Our target was the RabBD domain of the zebrafish Rab effector MyRIP: KLDLSGLSNNEAEHVLRVVQRDMQLRKKEEERLSEMKQELEEEGSRCLLLSKQQKFNEHCCIRCCSPFTFLLNPKRQCLDCHYNICKSCCSYSQSERGYICAACQKSRHLRTQSLEWFYNN

Our starting binder was a nanobody, numbered sequentially rather than by an antibody scheme: EVQLLESGGGEVQPGGSLRLSCAASGSTFSISVDSWYRQAPGKQREWVSTILSSGIPLYAESVKGRFTISRDNAKNTLYLQMSSLRAEDTAVYYCARLVRRRSLPYSAKLYWGQGTLVTVKP

A model of the two together, with the target as the first chain:
């Protein structure tokens, strides 16, 4: 792993401090990603529960539960999960020419960050 | 943060009526979706009724015309008026509240009560 044999005591101490800081940052990032995953699992369970209520998603955003209104809060369908969502709970993807809900955006981001963290470390 | 306490359960004969109450504390009033669920012995929890933030009620087919959901926002209390009760309505009834989380973008948090038992005896 790390070879410190050719360094002075001051140089070795510097290297060890940098390594310790890097390990602490990696641990914090792993904890953050784990928390995001748990939040998405909880959101998935809520979404499943709401989807079983007759006509709920016809009236309300599956993510924030806000009612749809024709002009002020129109419904949109998420490209990933296919549920109806309000404009505040989605973003438009130019490349895919459609809307992605906030939960699916987070899910996509989690997958990308896990790969980037893994390959950059 | 949100706490829910059901009351009003008990024993009743077929055809009878009960009113369930669910007192809530710690919730915001701007966006909430409130529901009743029930779980009979040996069965999975099933949805009964929902009142949307707009006040629109939704009902499971098995309870339409017999149950009425309502909410008193001033008392922060959810109700379920049950009439024409049948043996198959015997269950533990749970209230649930979905509240939009202000600190997280575009999500809602679900809270559950502890349940109140309704027994319809022949």
């Amino acid at each position: 792993k790390l070879d410190l044999s050719g360094l002075s005591n001051n140089e070795a101490e510097h290297v060890l401090r940098v390594v310790q800081r890097d390990m602490q940052l990696r641990k914090k990032e792993e904890e953050r990603l784990s928390e995001m995953k748990q939040e998405l699992e909880e959101e998935g369970s809520r979404c499943l529960l709401l989807s079983k209520q007759q006509k709920f998603n016809e009236h309300c955003c599956i993510r924030c539960c806000s009612p749809f209104t024709f002009l002020l809060n129109p419904k949109r369908q998420c490209l990933d999960c296919h549920y109806n969502i309000c404009k505040s709970c989605c973003s438009y993807s130019q490349s895919e020419r459609g809307y992605i809900c906030a939960a699916c955006q987070k899910s996509r981001h989690l997958r990308t960050q896990s790969l980037e963290w893994f390959y950059n470390n | 943060e949100v706490q829910l306490l059901e009351s009003g359960g008990g024993e009743v004969q077929p055809g009878g009526s009960l009113r369930l109450s669910c007192a809530a504390s710690g919730s915001t009033f701007s966006i909430s979706v409130d529901s009743w669920y029930r779980q009979a012995p040996g069965k999975q929890r099933e949805w009964v009724s929902t009142i949307l933030s707009s006040g629109i009620p939704l009902y499971a087919e098995s309870v339409k015309g017999r149950f009425t959901i309502s909410r008193d926002n001033a008392k922060n209390t959810l109700y379920l008026q049950m009439s024409s009760l049948r043996a198959e309505d015997t269950a533990v009834y749970y209230c649930a509240r979905l509240v939009r989380r202000r600190s997280l973008p575009y999500s809602a948090k679900l809270y559950w009560g502890q349940g109140t038992l309704v027994t319809v005896k022949p």

The site spanned helices and loops. The target's helices offered hydrophobic L49, L50 and F56, while its loops presented polar Q53, the stretch from R63 to P67, and S88. All structures and binding effects here were computed, and none was tested experimentally.

## Variant 1

We began with V to S at position 33 in CDR1 and Y to S at position 106 in CDR3. The old residues rested against target F56 and A102, respectively. Judged against the starting sequence, the pair improved predicted binding, and this variant became the parent sequence.

Both serines made only glancing contacts, but binder S32 gained a hydrogen bond to the backbone of target C65. Smaller side chains may have let the loops settle differently.

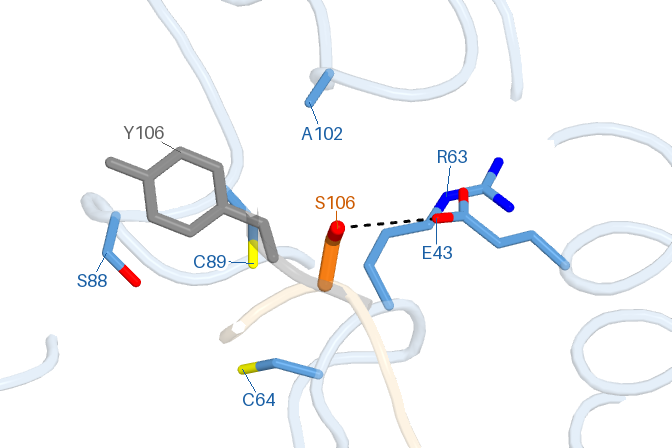
Y to S at position 106 near target R63, C64 and A102, with the old side chain gray, the new one orange and target residues blue. Dashes in these pictures mark polar contacts in a single prediction; the discussion ignores those that don't recur across predictions.

## Variant 2

Next came S to V at position 33, D to M at 34, S to Q at 35 and S to Y at 106. The serines had grazed target F56, Q53 and the R63 region, respectively; D34 had no lasting contact. This form was predicted to perform on a par with the parent sequence.

Q35 and Y106 hydrogen-bonded to target Q53 and K106, but binder S32 lost its bond, perhaps offsetting them.

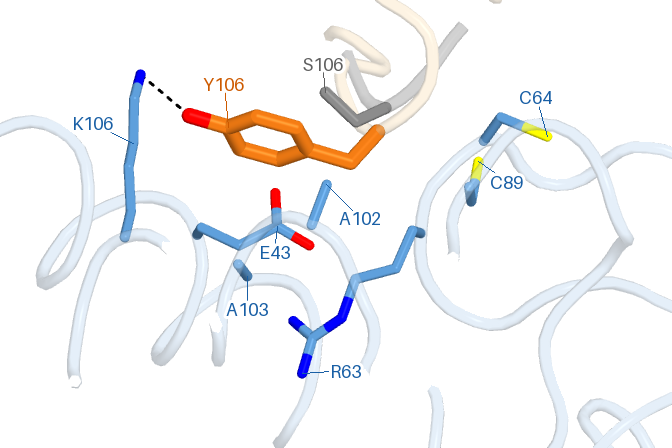
S to Y at position 106, with target E43, R63, A102 and K106.

## Variant 3

Here only two lightly engaged serines changed: S to Q at position 35 and S to Y at 106. Predicted affinity did not depart from the parent's.

Q35 bonded to target Q53, and Y106 to the backbone of target S88. Such bonds may merely have replaced bonds to water.

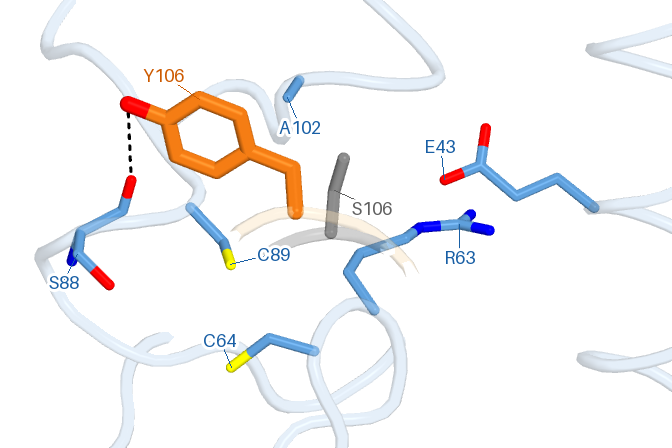
S to Y at position 106, with target S88, C89 and A102.

## Variant 4

This variant combined S to V at position 33, S to Q at 35, R to P at 102 and S to Y at 106. The serines had brushed the target, and R102 had no steady partner. The modeled complex was about as tight as the parent's.

Bonds formed to target Q53 and K106, while binder S32 lost its bond, suggesting another even trade.

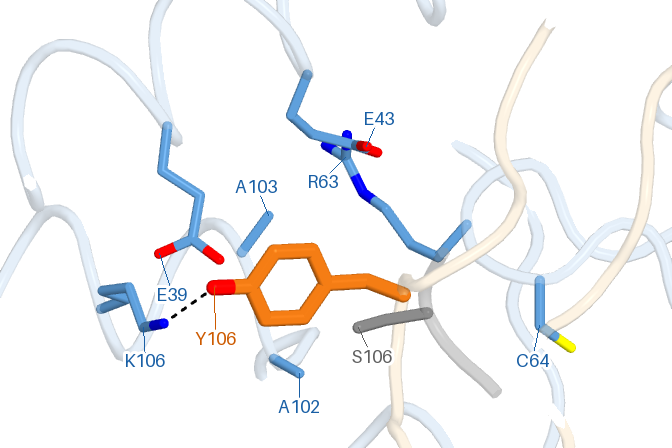
S to Y at position 106, with target E43, A103 and K106.

## Variant 5

Within CDR1, S to V at position 33 and S to Q at 35 replaced light contacts with target F56 and Q53. Binding was expected to stay about the same.

Valine nestled against target F56 and C65, and glutamine bonded to Q53. Lost contacts with target L49, Q54 and the C65 backbone may have cancelled those gains.

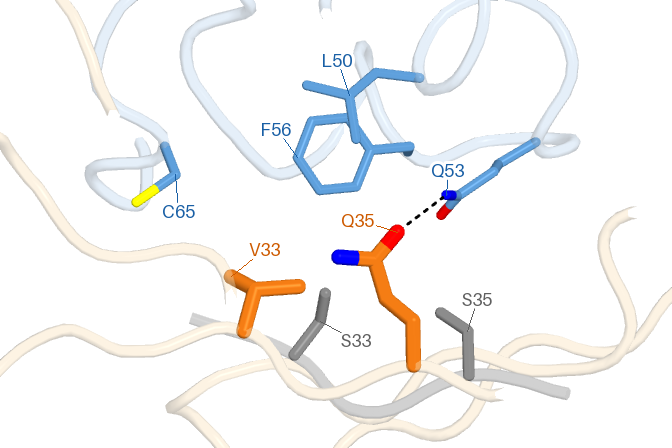
S to V at position 33 and S to Q at 35, with target Q53, F56 and C65.

## Variant 6

Now three residues without steady target contacts changed: I to T at position 31, P to T at 57 and L to P at 104. The modeled complex was slightly tighter, making this the new parent sequence.

The replacements did not engage the target either, so contacts left the gain unexplained.

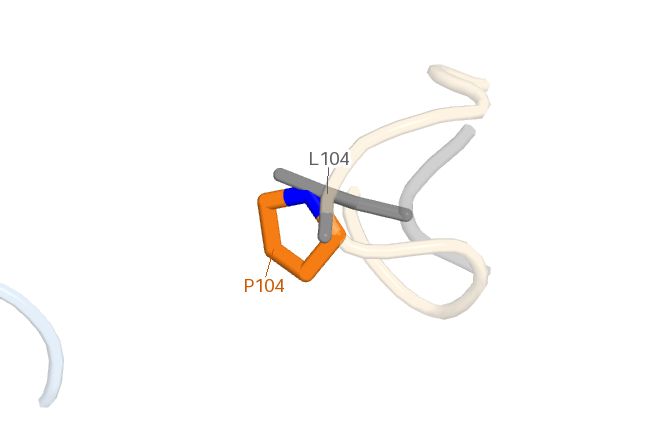
L to P at position 104, with no target residue close enough to draw.

## Variant 7

The edits were S to V at position 33, S to Q at 35, V to T at 99 and R to P at 102. Only the serines had touched the target, faintly, at F56 and Q53. Against the new parent, the set conferred no predicted change.

Binder Q35 and W47 bonded to target Q53, but binder S32 lost its bond and L98 left target F56, plausibly balancing things out.

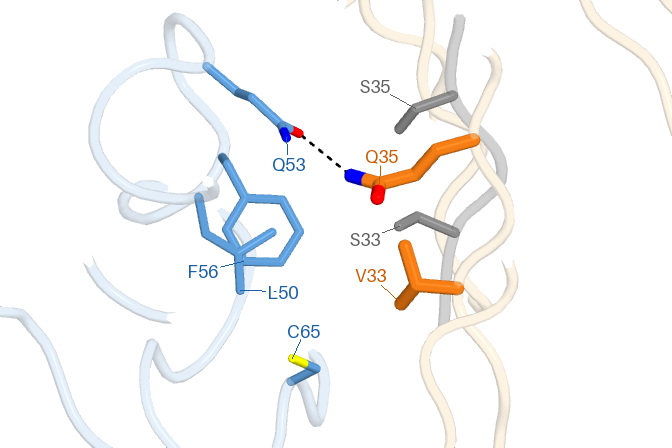
S to Q at position 35 and S to V at 33, with target Q53, F56 and C65.

## Variant 8

Then came S to Q at position 35, V to T at 99 and S to Y at 106. The serines had skimmed target Q53 and R63, while V99 lacked a partner. In the model, this form matched the parent sequence.

Q35 bonded to target Q53 and Y106 leaned on target S88, evidently without net benefit.

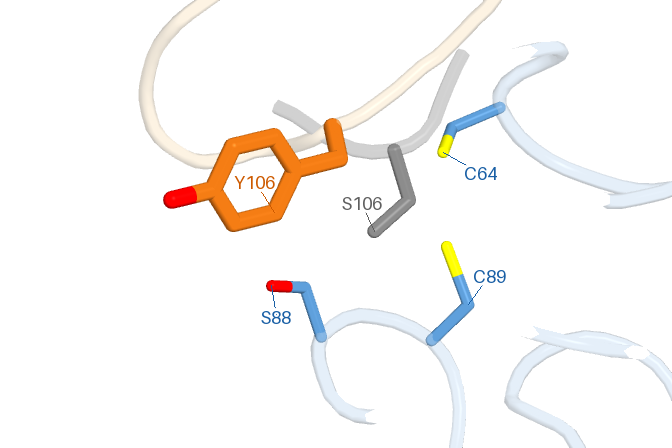
S to Y at position 106, with target C64, S88 and C89.

## Variant 9

Consider I to S at position 56 in CDR2 and R to H at 100 in CDR3. Isoleucine had lain against target H59, and arginine along target C64, C65 and S66. Predicted affinity fell far below the parent's.

Serine made no steady contact, and histidine scarcely reached the loop. The shorter side chains probably covered too little surface, though their effects were not separated.

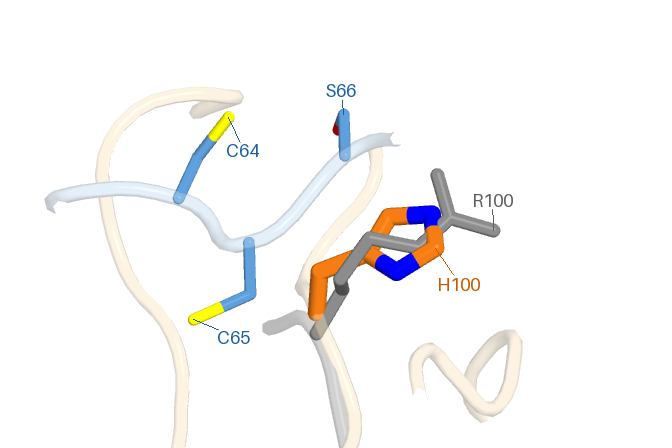
R to H at position 100, with target C64, C65 and S66.

## Variant 10

This variant carried S to V at position 33, D to M at 34, L to V at 98 and S to Y at 106. Of the old residues, only L98 was well packed, against target L50, F56 and C65. Binding was expected to weaken slightly.

Of those partners, V98 kept only C65. Its shorter reach may have outweighed the contacts that V33 and Y106 made with target F56 and S88.

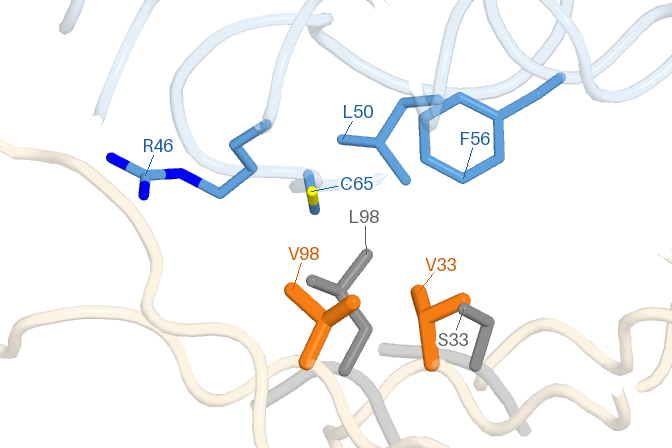
L to V at position 98 and S to V at 33, with target L50, F56 and C65.

## Variant 11

S to Q at position 35 and S to Y at 106 returned in the current parent, replacing faint contacts with target Q53 and R63. The modeled complex was essentially no tighter or looser.

Target Q53 gained hydrogen bonds and S88 gained packing, while binder A108 lost packing against target R46, a possible counterweight.

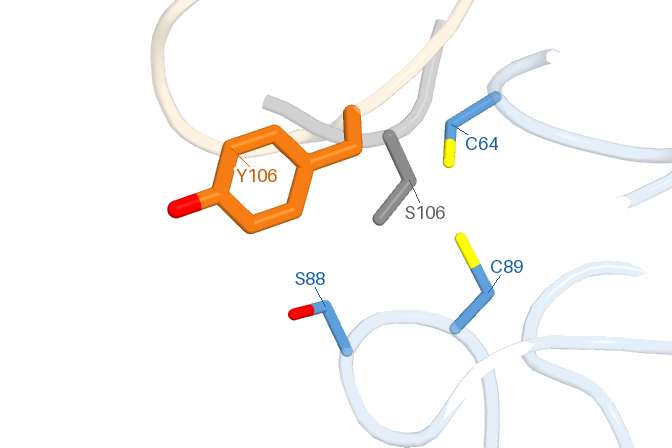
S to Y at position 106, beside target C64, S88 and C89.

## Variant 12

Here S to V at position 33, S to Q at 35, V to T at 99 and S to Y at 106 came together. The serines had grazed target F56, Q53 and R63; V99 had no stable contact. The combination improved predicted binding and became the parent sequence.

Binder Q35 and W47 bonded to target Q53, while binder T50, L98 and Y106 met target F56, R46 and S88, respectively. Only V33 distinguished this from variant 8. Valine had brought no net gain in other combinations, so its benefit apparently depended on the accompanying edits.

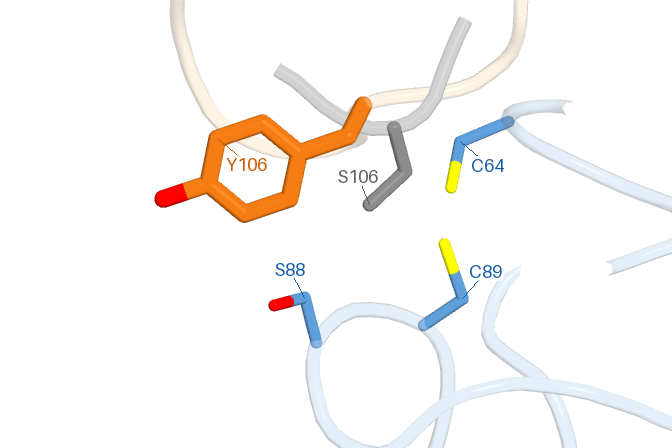
S to Y at position 106, near target C64, S88 and C89.

## Variant 13

Next were Q to S at position 35, L to A at 98, P to R at 104 and Y to G at 106. On the target, Q35 had engaged Q53, L98 had touched R46, L50 and C65, and Y106 had met S88; P104 had no partner. This form was predicted to perform far worse than the parent.

S35 still bonded to target Q53, but alanine and glycine made only marginal contacts. R104 formed salt bridges with target E39 and E42, yet approached the target's positive K106. Lost packing probably outweighed any electrostatic gain.

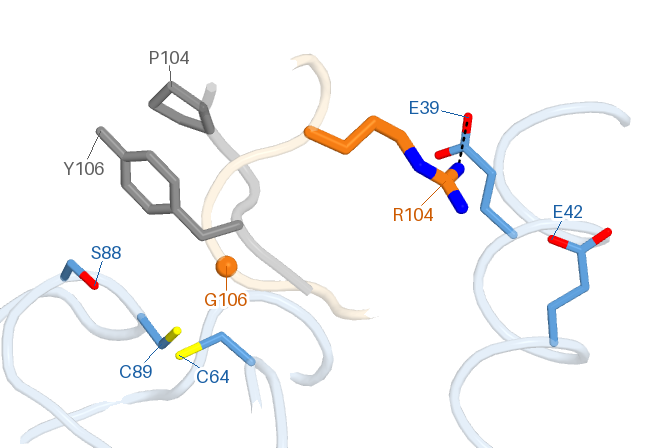
Y to G at position 106 and P to R at 104, with target E39, E42 and S88.

## Variant 14

This set comprised T to V at position 31, D to M at 34, Q to S at 35 and Y to P at 106. Only the last two had engaged the target, at Q53 and S88. Predicted affinity declined.

Proline fitted against target C64, S88 and C89, but target Q53 lost its bonds from binder positions 35 and 47, a plausible cause.

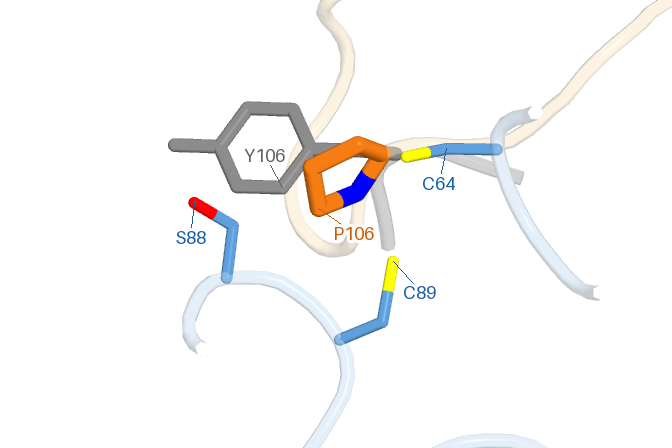
Y to P at position 106, with target C64, S88 and C89.

## Variant 15

Now take T to L at position 50 in CDR2 and L to Y at 110 in CDR3. Threonine had bonded to target Q53 and touched F56; L110 had brushed target L49. Binding was expected to weaken.

The new leucine touched target Q53, but its side chain could not hydrogen-bond. Y110 bonded to Q53 and covered target R46, L49 and L50, apparently without making up for losses around Q53 and F56.

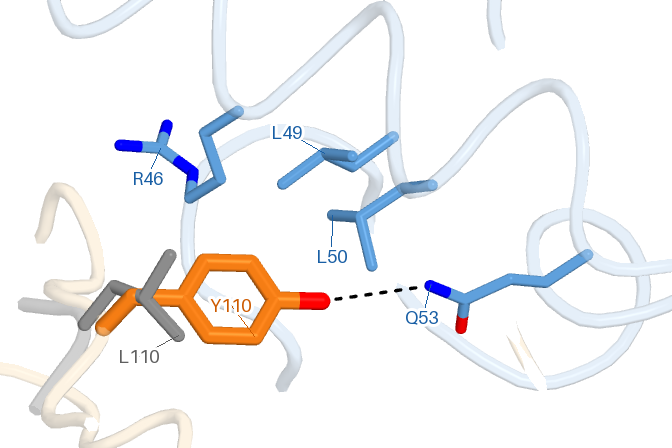
L to Y at position 110, with target R46, L49, L50 and Q53.

## Variant 16

Q to S at position 35 replaced a partner of target Q53, and P to S at 104 replaced a residue without steady contacts. The modeled complex was looser than the parent's.

S35 kept the bond, but binder W47 lost its own, and binder T50 and Y106 slipped off target F56 and S88. Glutamine's reach or proline's rigidity may have supported that arrangement.

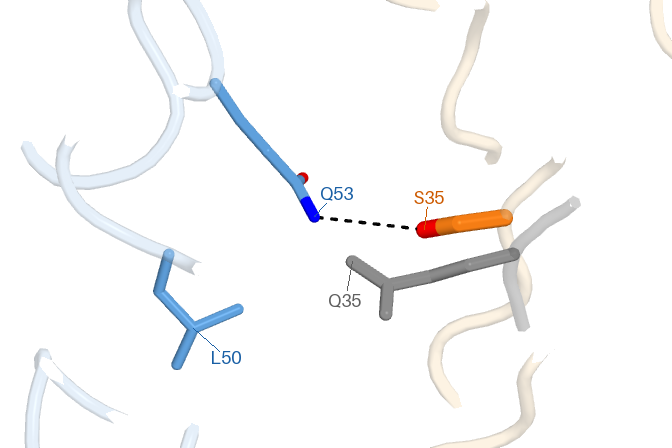
Q to S at position 35, with target L50 and Q53.

## Variant 17

The edits here were S to I at position 53, L to I at 98 and S to G at 107. S53 had skimmed target P67, L98 had touched target R46, L50 and C65, and S107 had bonded to target E43. Judged against the parent, predicted binding was unchanged.

I53 settled onto target P67 and I98 retained target L50 and C65. The added packing perhaps compensated for hydrogen bonds lost by binder positions 107 and 108.

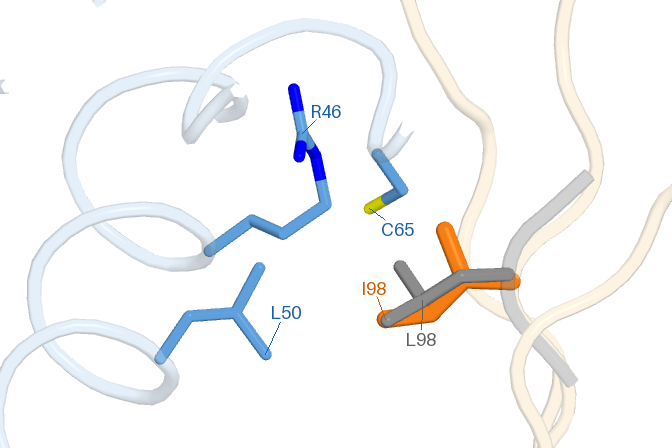
L to I at position 98, with target R46, L50 and C65.

## The design and its lessons

Variant 12 was the best overall, with predicted binding far better than at the start: EVQLLESGGGEVQPGGSLRLSCAASGSTFSTSVDQWYRQAPGKQREWVSTILSSGITLYAESVKGRFTISRDNAKNTLYLQMSSLRAEDTAVYYCARLTRRRSPPYSAKLYWGQGTLVTVKP

It retained I to T at position 31, S to Q at 35, P to T at 57, V to T at 99 and L to P at 104, with V33 and Y106 restored. Confidence in its modeled interface was moderate.

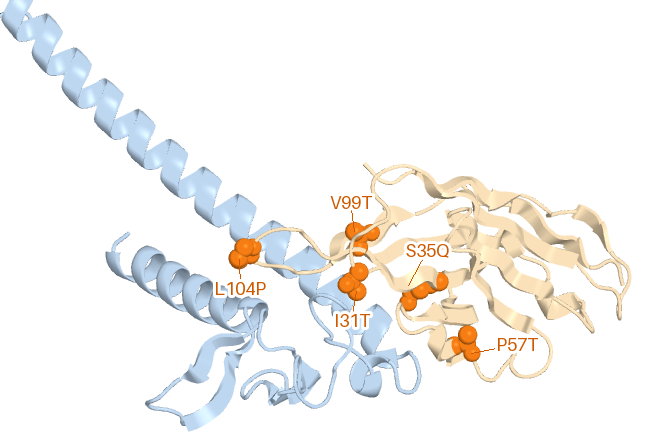
The final complex, with the target pale blue, the binder pale orange and side chains differing from the start as orange spheres.

So what did this target want? The predictions favored hydrogen-bonding partners around target Q53, supplied by binder Q35, Y37, W47 and T50. They favored hydrophobic cover too, with binder L52, I56 and L58 over target F56 and H59, and binder Y37 and W112 over target L49. In CDR3, they favored leucine or isoleucine at 98, a long arginine at 100 and, in the right combination, tyrosine at 106.

They disfavored variants that shortened positions 56 and 100 together, shrank 98, paired leucine at 50 with tyrosine at 110, or removed Q35 once its network had formed. Those edits all came in groups, so the safest lesson was to preserve the polar network and the surrounding packing together.